The binder covers a largely helical surface of a TfoX domain-containing protein from Bacteroidota. One target helix presents arginine, glutamine, alanine and methionine side chains, and another adds phenylalanine, leucine and valine. The binder, a 91-residue miniprotein, lays a three-stranded sheet across them.

Target sequence: MMKMNELPNIGSELAKRLESAGFGTVESLKEAGSRQVFQALNAMDPSVCINTLYALEGAVRNIRWHSLSLEDKRDLNEFFKLVKSSTRVR

Starting binder sequence: MKSVEEVRKELIEMAQEIKKEIELKYKGAEVSAVLYLSKRYNAFFLNIAIKLKNGKKPKVRAFTLKVEEKNYDSLEELREEFLKFIEEKLQ

Predicted starting complex, target first:
Amino acid sequence: MMKMNELPNIGSELAKRLESAGFGTVESLKEAGSRQVFQALNAMDPSVCINTLYALEGAVRNIRWHSLSLEDKRDLNEFFKLVKSSTRVR
Amino acid sequence: MKSVEEVRKELIEMAQEIKKEIELKYKGAEVSAVLYLSKRYNAFFLNIAIKLKNGKKPKVRAFTLKVEEKNYDSLEELREEFLKFIEEKLQ
Repeated sequence: MMKMNELPNIGSELAKRLESAGFGTVESLKEAGSRQVFQALNAMDPSVCINTLYALEGAVRNIRWHSLSLEDKRDLNEFFKLVKSSTRVR
Repeated sequence: MKSVEEVRKELIEMAQEIKKEIELKYKGAEVSAVLYLSKRYNAFFLNIAIKLKNGKKPKVRAFTLKVEEKNYDSLEELREEFLKFIEEKLQ
């Protein structure tokens, strides 16, 4: 079983936040995917930034986040904007 | 079969209904929803995050509903199943 601290991009502070949001295992993180997890983190702390979303996606894929393609980063940024503009159901 | 725009409207309504249901059952709950259409997966994704009061430390749970073309004519069943799953996980 892979430990949370063995994933790329996930430091101790982010790991604590993930546990608080209900994603305390690598399996739960990978099942949920970066977008679901990011939305939960944003609900806890609206100041969470785009780099966290990149870090989460890289972690799900077992890669460093700077290795994400430009297309992947663009898609994640579009989701990030939706989250920041849709903090309430409209 | 329903159009993409009809499904989008129904999913927005579904999100509003789920928000109301959760807020009625859980005093002080905050619900946020994001709906997006993924070209890569040819599917809508409805992401729901629920923040519950839990003493000093709020409890947050998040959920995703994937809606593919095969689901377009059964959205009411999906809503019922999704809400049941959410309520089960909030216990």

All structures and outcomes here are computed, from assessments of predicted interfaces, and none is measured. Each trial mutates the binder and is compared with the parent sequence, the best design up to that point.

## Trial 1: Positions 15, 48 and 57

Ala15 to Val, Ile48 to Met and Lys57 to Arg leave the modelled interaction about as strong as before, so the parent sequence stays. The original residues, in the first helix, second strand and a loop, only graze target Val89, Gln39 and Ser20, respectively. Their replacements make no firmer contact.

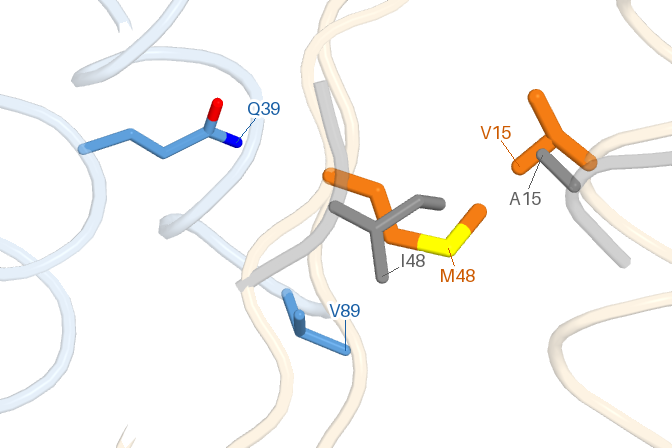
Ala15 to Val and Ile48 to Met beside target Gln39 and Val89, with old side chains gray, new ones orange and target residues blue. Dashes in these pictures mark polar contacts in a single prediction; the text follows the consensus of the predictions, so the two can differ.

## Trial 2: Positions 19, 49, 60 and 61

With Lys19 to His, Ala49 to Glu, Val60 to Ile and Arg61 to Lys, the modelled interface deteriorates sharply, and no reliable binding pose emerges. In the parent sequence, Ala49 lies against target Gln39, while Val60, on the third strand, meets target Ala40, Ala43 and Met44. Added bulk or buried charge could disturb this fit, although the mutations cannot be judged separately.

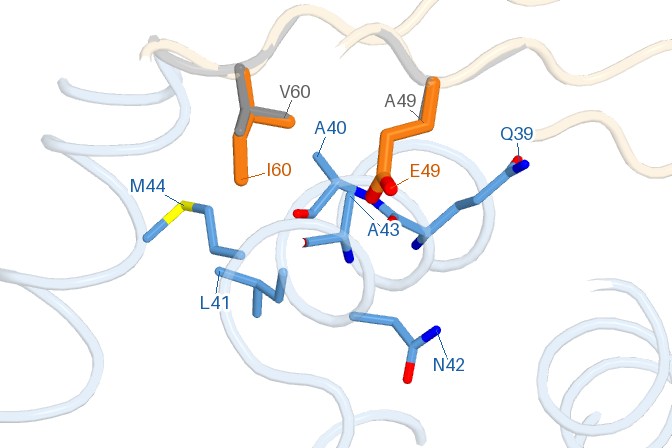
Val60 to Ile and Ala49 to Glu, laid onto the parent's pose near target Gln39, Ala40, Ala43 and Met44.

## Trial 3: Positions 15, 33 and 36

Ala15 to Phe, Ala33 to Arg and Tyr36 to Phe make the modelled interaction much weaker, leaving the binder's placement uncertain. Tyr36, on the first strand, originally rests against target Arg35, Phe79 and Leu82. Phenylalanine keeps its ring but lacks the hydroxyl. That loss may matter, as may the large side chains replacing two alanines at the interface margin.

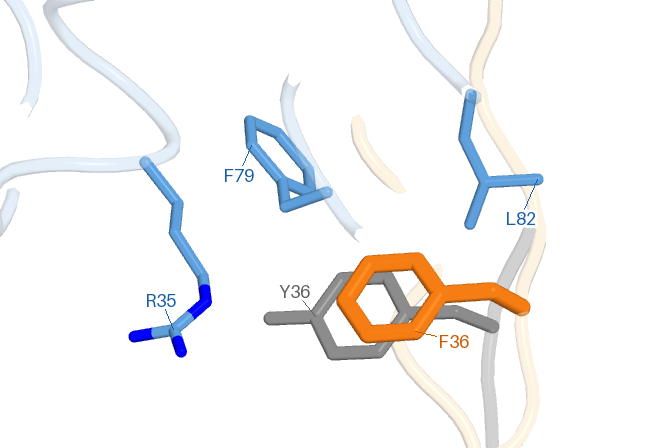
Tyr36 to Phe with target Arg35, Phe79 and Leu82.

## Trial 4: Positions 36, 48, 49 and 51

The mutations are Tyr36 to Leu, Ile48 to Leu, Ala49 to Gln and Lys51 to Val. The modelled interface deteriorates greatly and has no dependable pose. Leucine cannot offer the flat ring that tyrosine presents to target Arg35 and Phe79, and glutamine may crowd target Gln39. Either is a plausible cause.

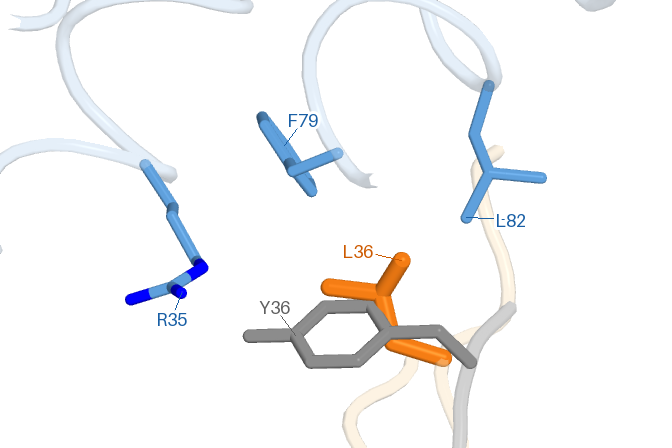
Tyr36 to Leu, superimposed on the parent's pose beside target Arg35, Phe79 and Leu82.

## Trial 5: Positions 15, 31 and 34

After Ala15 to Val, Val31 to Ala and Val34 to Leu, the modelled interaction is far weaker, with no convincing pose. Val15 was tolerated in trial 1, which directs suspicion to the first strand. Val34 sits against the hydrophobic patch of target Phe79, Leu82 and Val83, where leucine may be too long. Shrinking Val31, which only brushes target Thr87, could also unsettle the binder's fold.

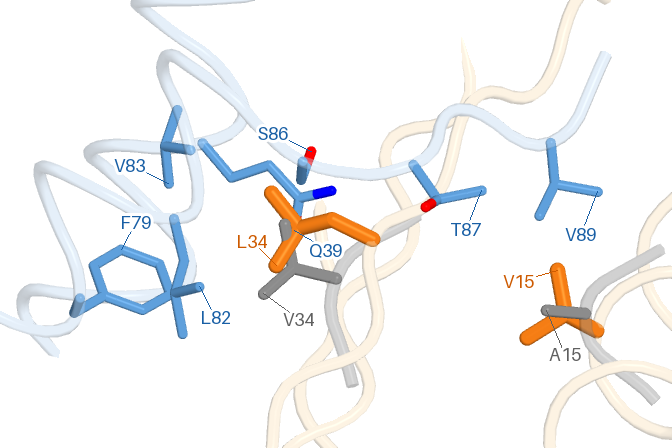
Val34 to Leu and Ala15 to Val near target Phe79, Leu82, Val83 and Val89.

## Trial 6: Positions 14, 62 and 80

Met14 to Ile, Ala62 to Thr and Glu80 to Asp improve the modelled interface, and all enter the parent sequence. Only position 62, on the third strand, touches the target. Alanine there contacts target Ala40 and hydrogen bonds to target Gln36 through its backbone. Threonine, bearing both hydroxyl and methyl groups, hydrogen bonds to Gln36 and packs against both residues. Binder Pro58 also gains contact with target Met44, while binder Gln16 leaves target Val89. Threonine may contribute, but its effect is not isolated.

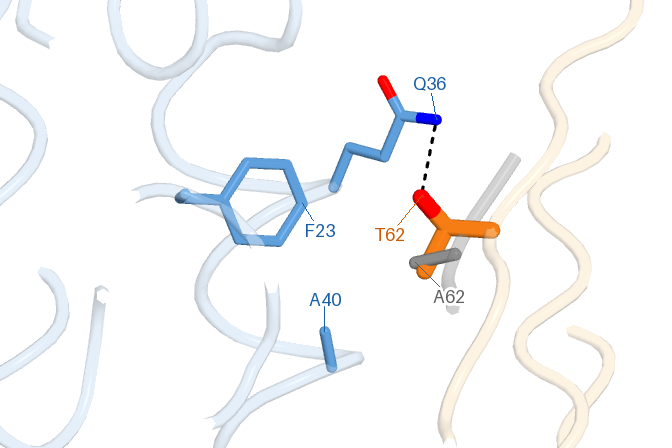
Ala62 to Thr with target Phe23, Gln36 and Ala40.

## Trial 7: Positions 32 and 37

The pair Ser32 to Gln and Leu37 to Phe makes the modelled interaction stronger, and both are kept. On the first strand, Ser32 already hydrogen bonds to target Gln39. The longer glutamine preserves this bonding, adds a hydrogen bond to the backbone of target Val83, and packs against Val83 and Ser86. Bridging the two target helices probably helps, even though binder Asn47 loses its backbone bond to Gln39 and Pro58 its new contact. Phe37 has no steady target contact, but could act indirectly.

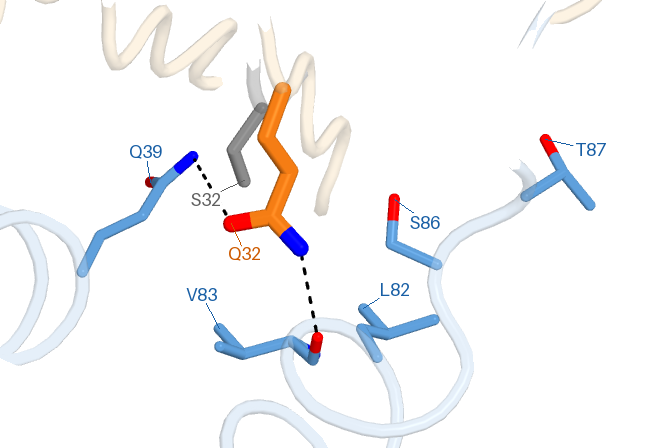
Ser32 to Gln among target Gln39, Val83 and Ser86.

## Trial 8: Positions 23, 49 and 63

When Glu23 to Asp, Ala49 to Ile and Phe63 to Gln are combined, the modelled interface deteriorates severely and the pose becomes unreliable. Glu23 and Phe63 hardly touch the target, whereas Ala49 lies against target Gln39. Charged, polar and hydrophobic replacements of this alanine have now all accompanied large losses. This suggests limited room, though each came with other mutations.

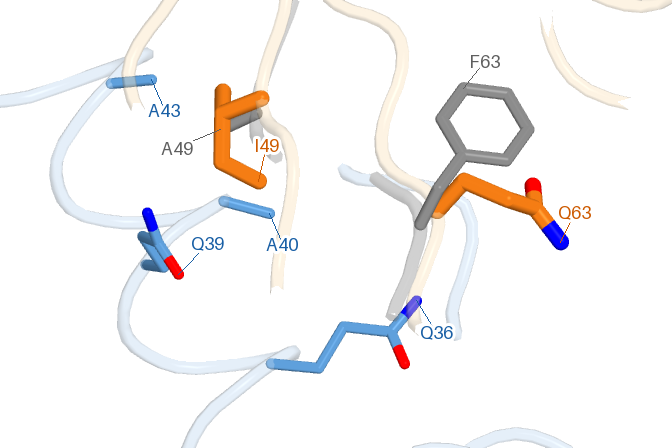
Ala49 to Ile and Phe63 to Gln near target Gln36, Gln39, Ala40 and Ala43.

## Trial 9: Positions 16 and 53

Gln16 to Glu and Lys53 to Glu leave the modelled interface essentially level, and neither is retained. These helix and loop positions have no lasting target contact before or after, which may explain why the added negative charge is tolerated. Binder Lys19 parts from target Val89 at no evident cost.

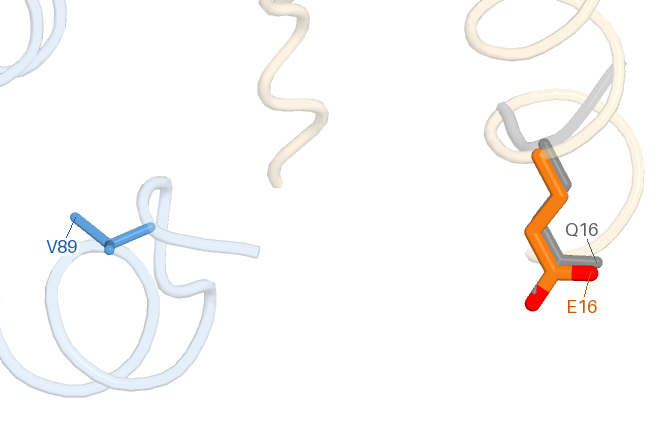
Gln16 to Glu with target Val89.

## Trial 10: Positions 35, 36 and 63

With Leu35 to Arg, Tyr36 to Phe and Phe63 to Tyr, the modelled interaction gets much weaker. Phe36 still meets target Arg35 and Phe79, and the other two positions remain marginal. Binder Gln32 stops packing against target Val83, and Lys19 against target Val89. These shifts do not fully explain the loss. The missing hydroxyl could matter, or the arginine could disturb the binder's sheet.

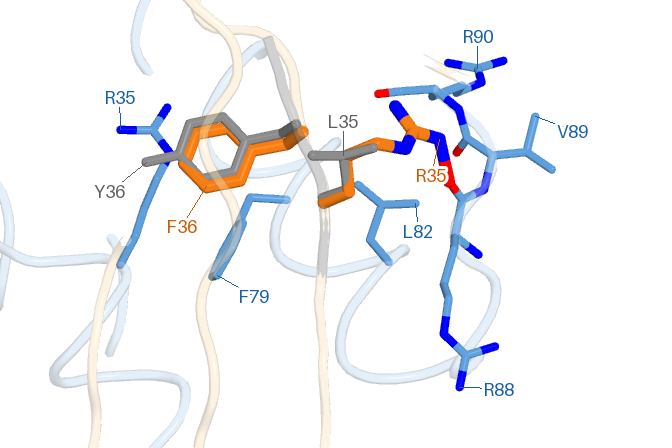
Tyr36 to Phe and Leu35 to Arg near target Arg35, Phe79 and Leu82.

## Trial 11: Positions 16, 33 and 47

Gln16 to His, Ala33 to Leu and Asn47 to Asp cause the modelled interface to deteriorate markedly, with no trustworthy pose. Asn47, on the second strand, lies loosely among target Arg35, Gln36, Gln39 and Phe79, where a charge might be poorly hydrated. Ala33, which skims target Ser86, is enlarged as in trial 3. The responsible mutation remains unclear.

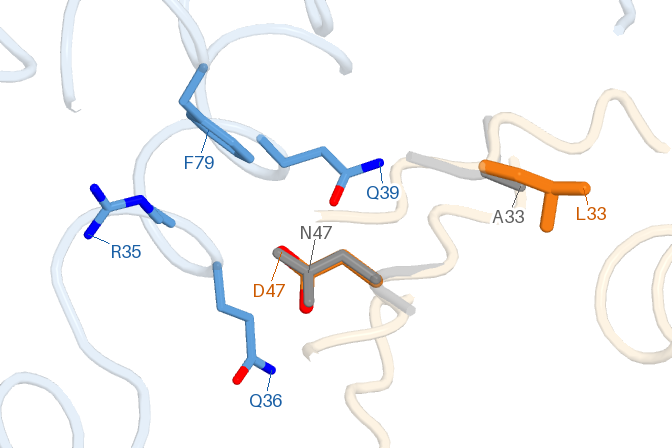
Asn47 to Asp and Ala33 to Leu, with target Arg35, Gln36, Gln39 and Phe79.

## Trial 12: Positions 36, 57 and 60

Following Tyr36 to Trp, Lys57 to Arg and Val60 to Thr, the modelled interaction is far weaker. Arg57 was tolerated in trial 1. Trp36 keeps contact with target Arg35 and Phe79, but Thr60 retains only target Ala43, losing Ala40 and Met44. Threonine resembles valine with a hydroxyl in place of a methyl, probably a poor match for this nonpolar patch. Binder Val34 also loses contact with target Gln39, so the larger ring nearby may share the blame.

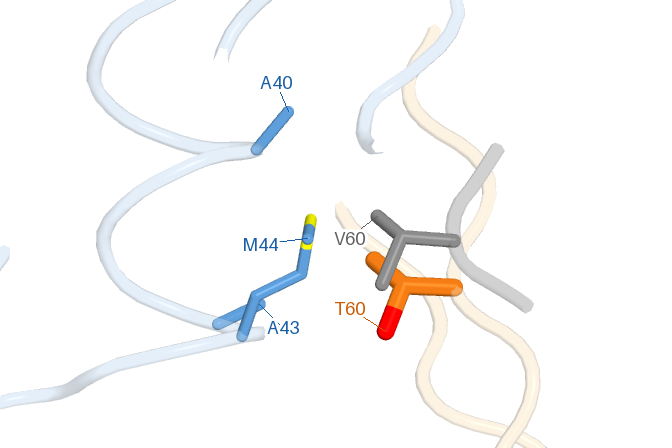
Val60 to Thr against target Ala40, Ala43 and Met44.

## Trial 13: Positions 32 and 62

Gln32 to Thr together with Thr62 to Ala makes the modelled interface deteriorate steeply. Thr32 keeps only the backbone hydrogen bond to target Gln39, apparently being too short to reach target Val83 and Ser86. Ala62 likewise keeps only its backbone bond to target Gln36. Binder Asn47 regains its bond to Gln39, which evidently does not compensate.

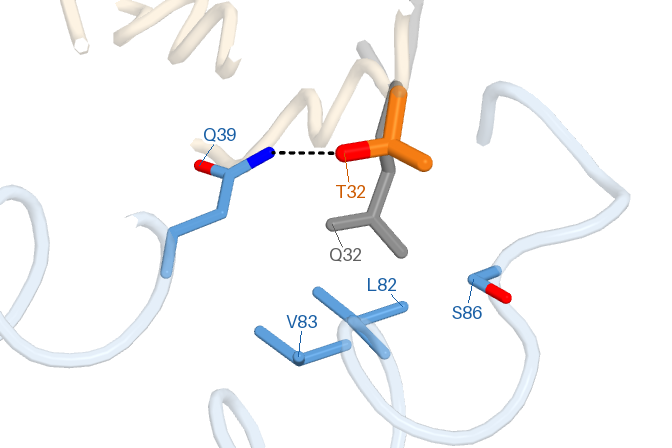
Gln32 to Thr with target Gln39, Val83 and Ser86.

## Trial 14: Positions 32, 35, 47 and 51

Under Gln32 to Thr, Leu35 to Val, Asn47 to Arg and Lys51 to Glu, the modelled interaction gets much weaker and no credible pose remains. Besides shortening position 32 again, the set places an arginine near target Arg35, inviting repulsion. It also removes Lys51, which hydrogen bonds to the backbone of target Ala43. Glutamate cannot donate such a bond to a carbonyl. Any of these could contribute.

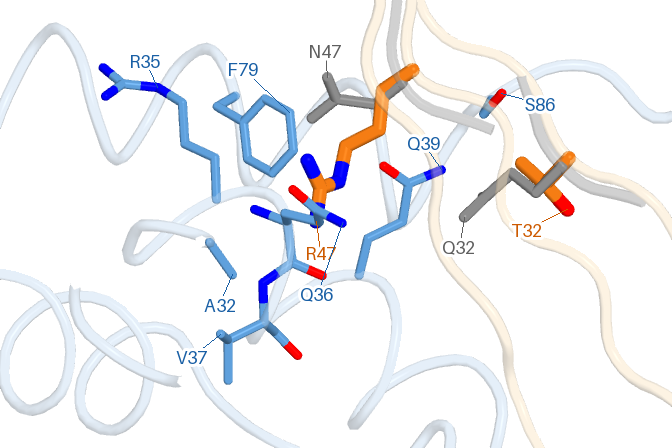
Gln32 to Thr and Asn47 to Arg, placed on the parent's pose near target Arg35, Gln39, Phe79 and Ser86.

## Trial 15: Positions 50, 62 and 68

Ile50 to Val, Thr62 to Ala and Glu68 to Gly barely alter the modelled interaction, and the parent sequence stands. Positions 50 and 68 make no steady target contact. Ala62 gives up the side-chain bond and packing with target Gln36, but keeps its backbone bond and its contact with target Ala40. Threonine therefore seems dispensable, pointing to position 32 as the likelier cause of the loss in trial 13.

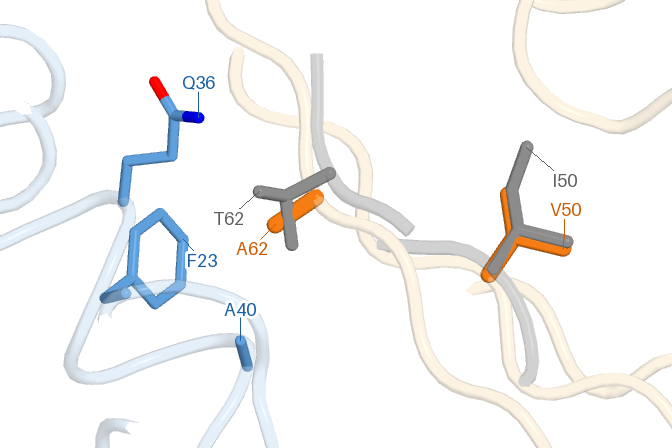
Thr62 to Ala and Ile50 to Val, with target Phe23, Gln36 and Ala40.

## Trial 16: Positions 4, 15, 20 and 64

With Val4 to Lys, Ala15 to Gly, Lys20 to Glu and Thr64 to Ser, the modelled interface improves, and all are carried forward. The three helix positions have no steady target contact. On the third strand, Ser64 packs against target Gln36 where Thr64 hydrogen bonded to it, and binder Thr62 loses its backbone bond and packing with that residue. The contacts do not explain the gain.

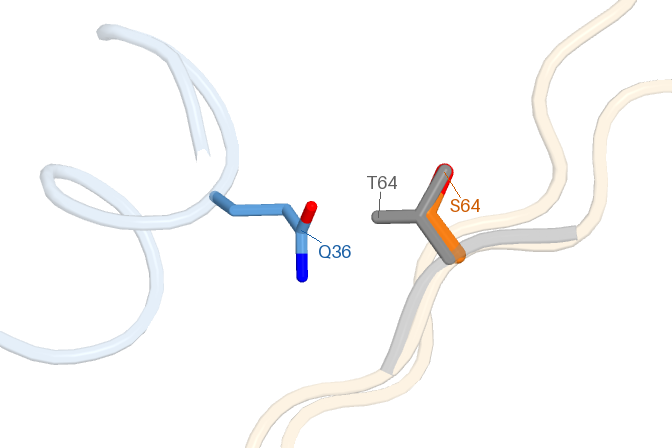
Thr64 to Ser beside target Gln36.

## What the target asks of a binder

The best design combines the mutations of trials 6, 7 and 16. Its modelled interaction is far stronger than the starting design's, and its interface is confidently predicted.

Final binder sequence: MKSKEEVRKELIEIGQEIKEEIELKYKGAEVQAVLYFSKRYNAFFLNIAIKLKNGKKPKVRTFSLKVEEKNYDSLEELRDEFLKFIEEKLQ

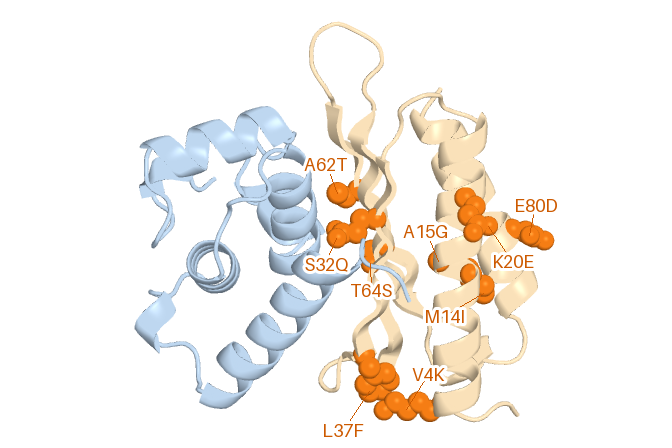
The final complex, with the target pale blue, the binder pale orange and side chains that differ from the start as orange spheres.

The predictions favor a sheet that holds both target helices. On its first strand, they favor glutamine at 32, long and polar enough to link target Gln39 with Val83 and Ser86; compact, hydrophobic valine at 34 against target Phe79, Leu82 and Val83; and tyrosine at 36 against target Arg35 and Phe79.

On the other strands, they favor a small alanine at 49 against target Gln39, a donor such as lysine at 51 for the backbone of target Ala43, and nonpolar valine at 60 against target Ala40, Ala43 and Met44. Small residues suit positions 62 and 64 beside target Gln36, where individual hydrogen bonds appear negotiable.

The predictions argue against enlarging Ala33, Val34 or Ala49, putting a charge at 47, placing threonine at 32, and replacing Tyr36 or Val60 even with close relatives. Each warning rests on mutations made in combination, so it is an inference about that position.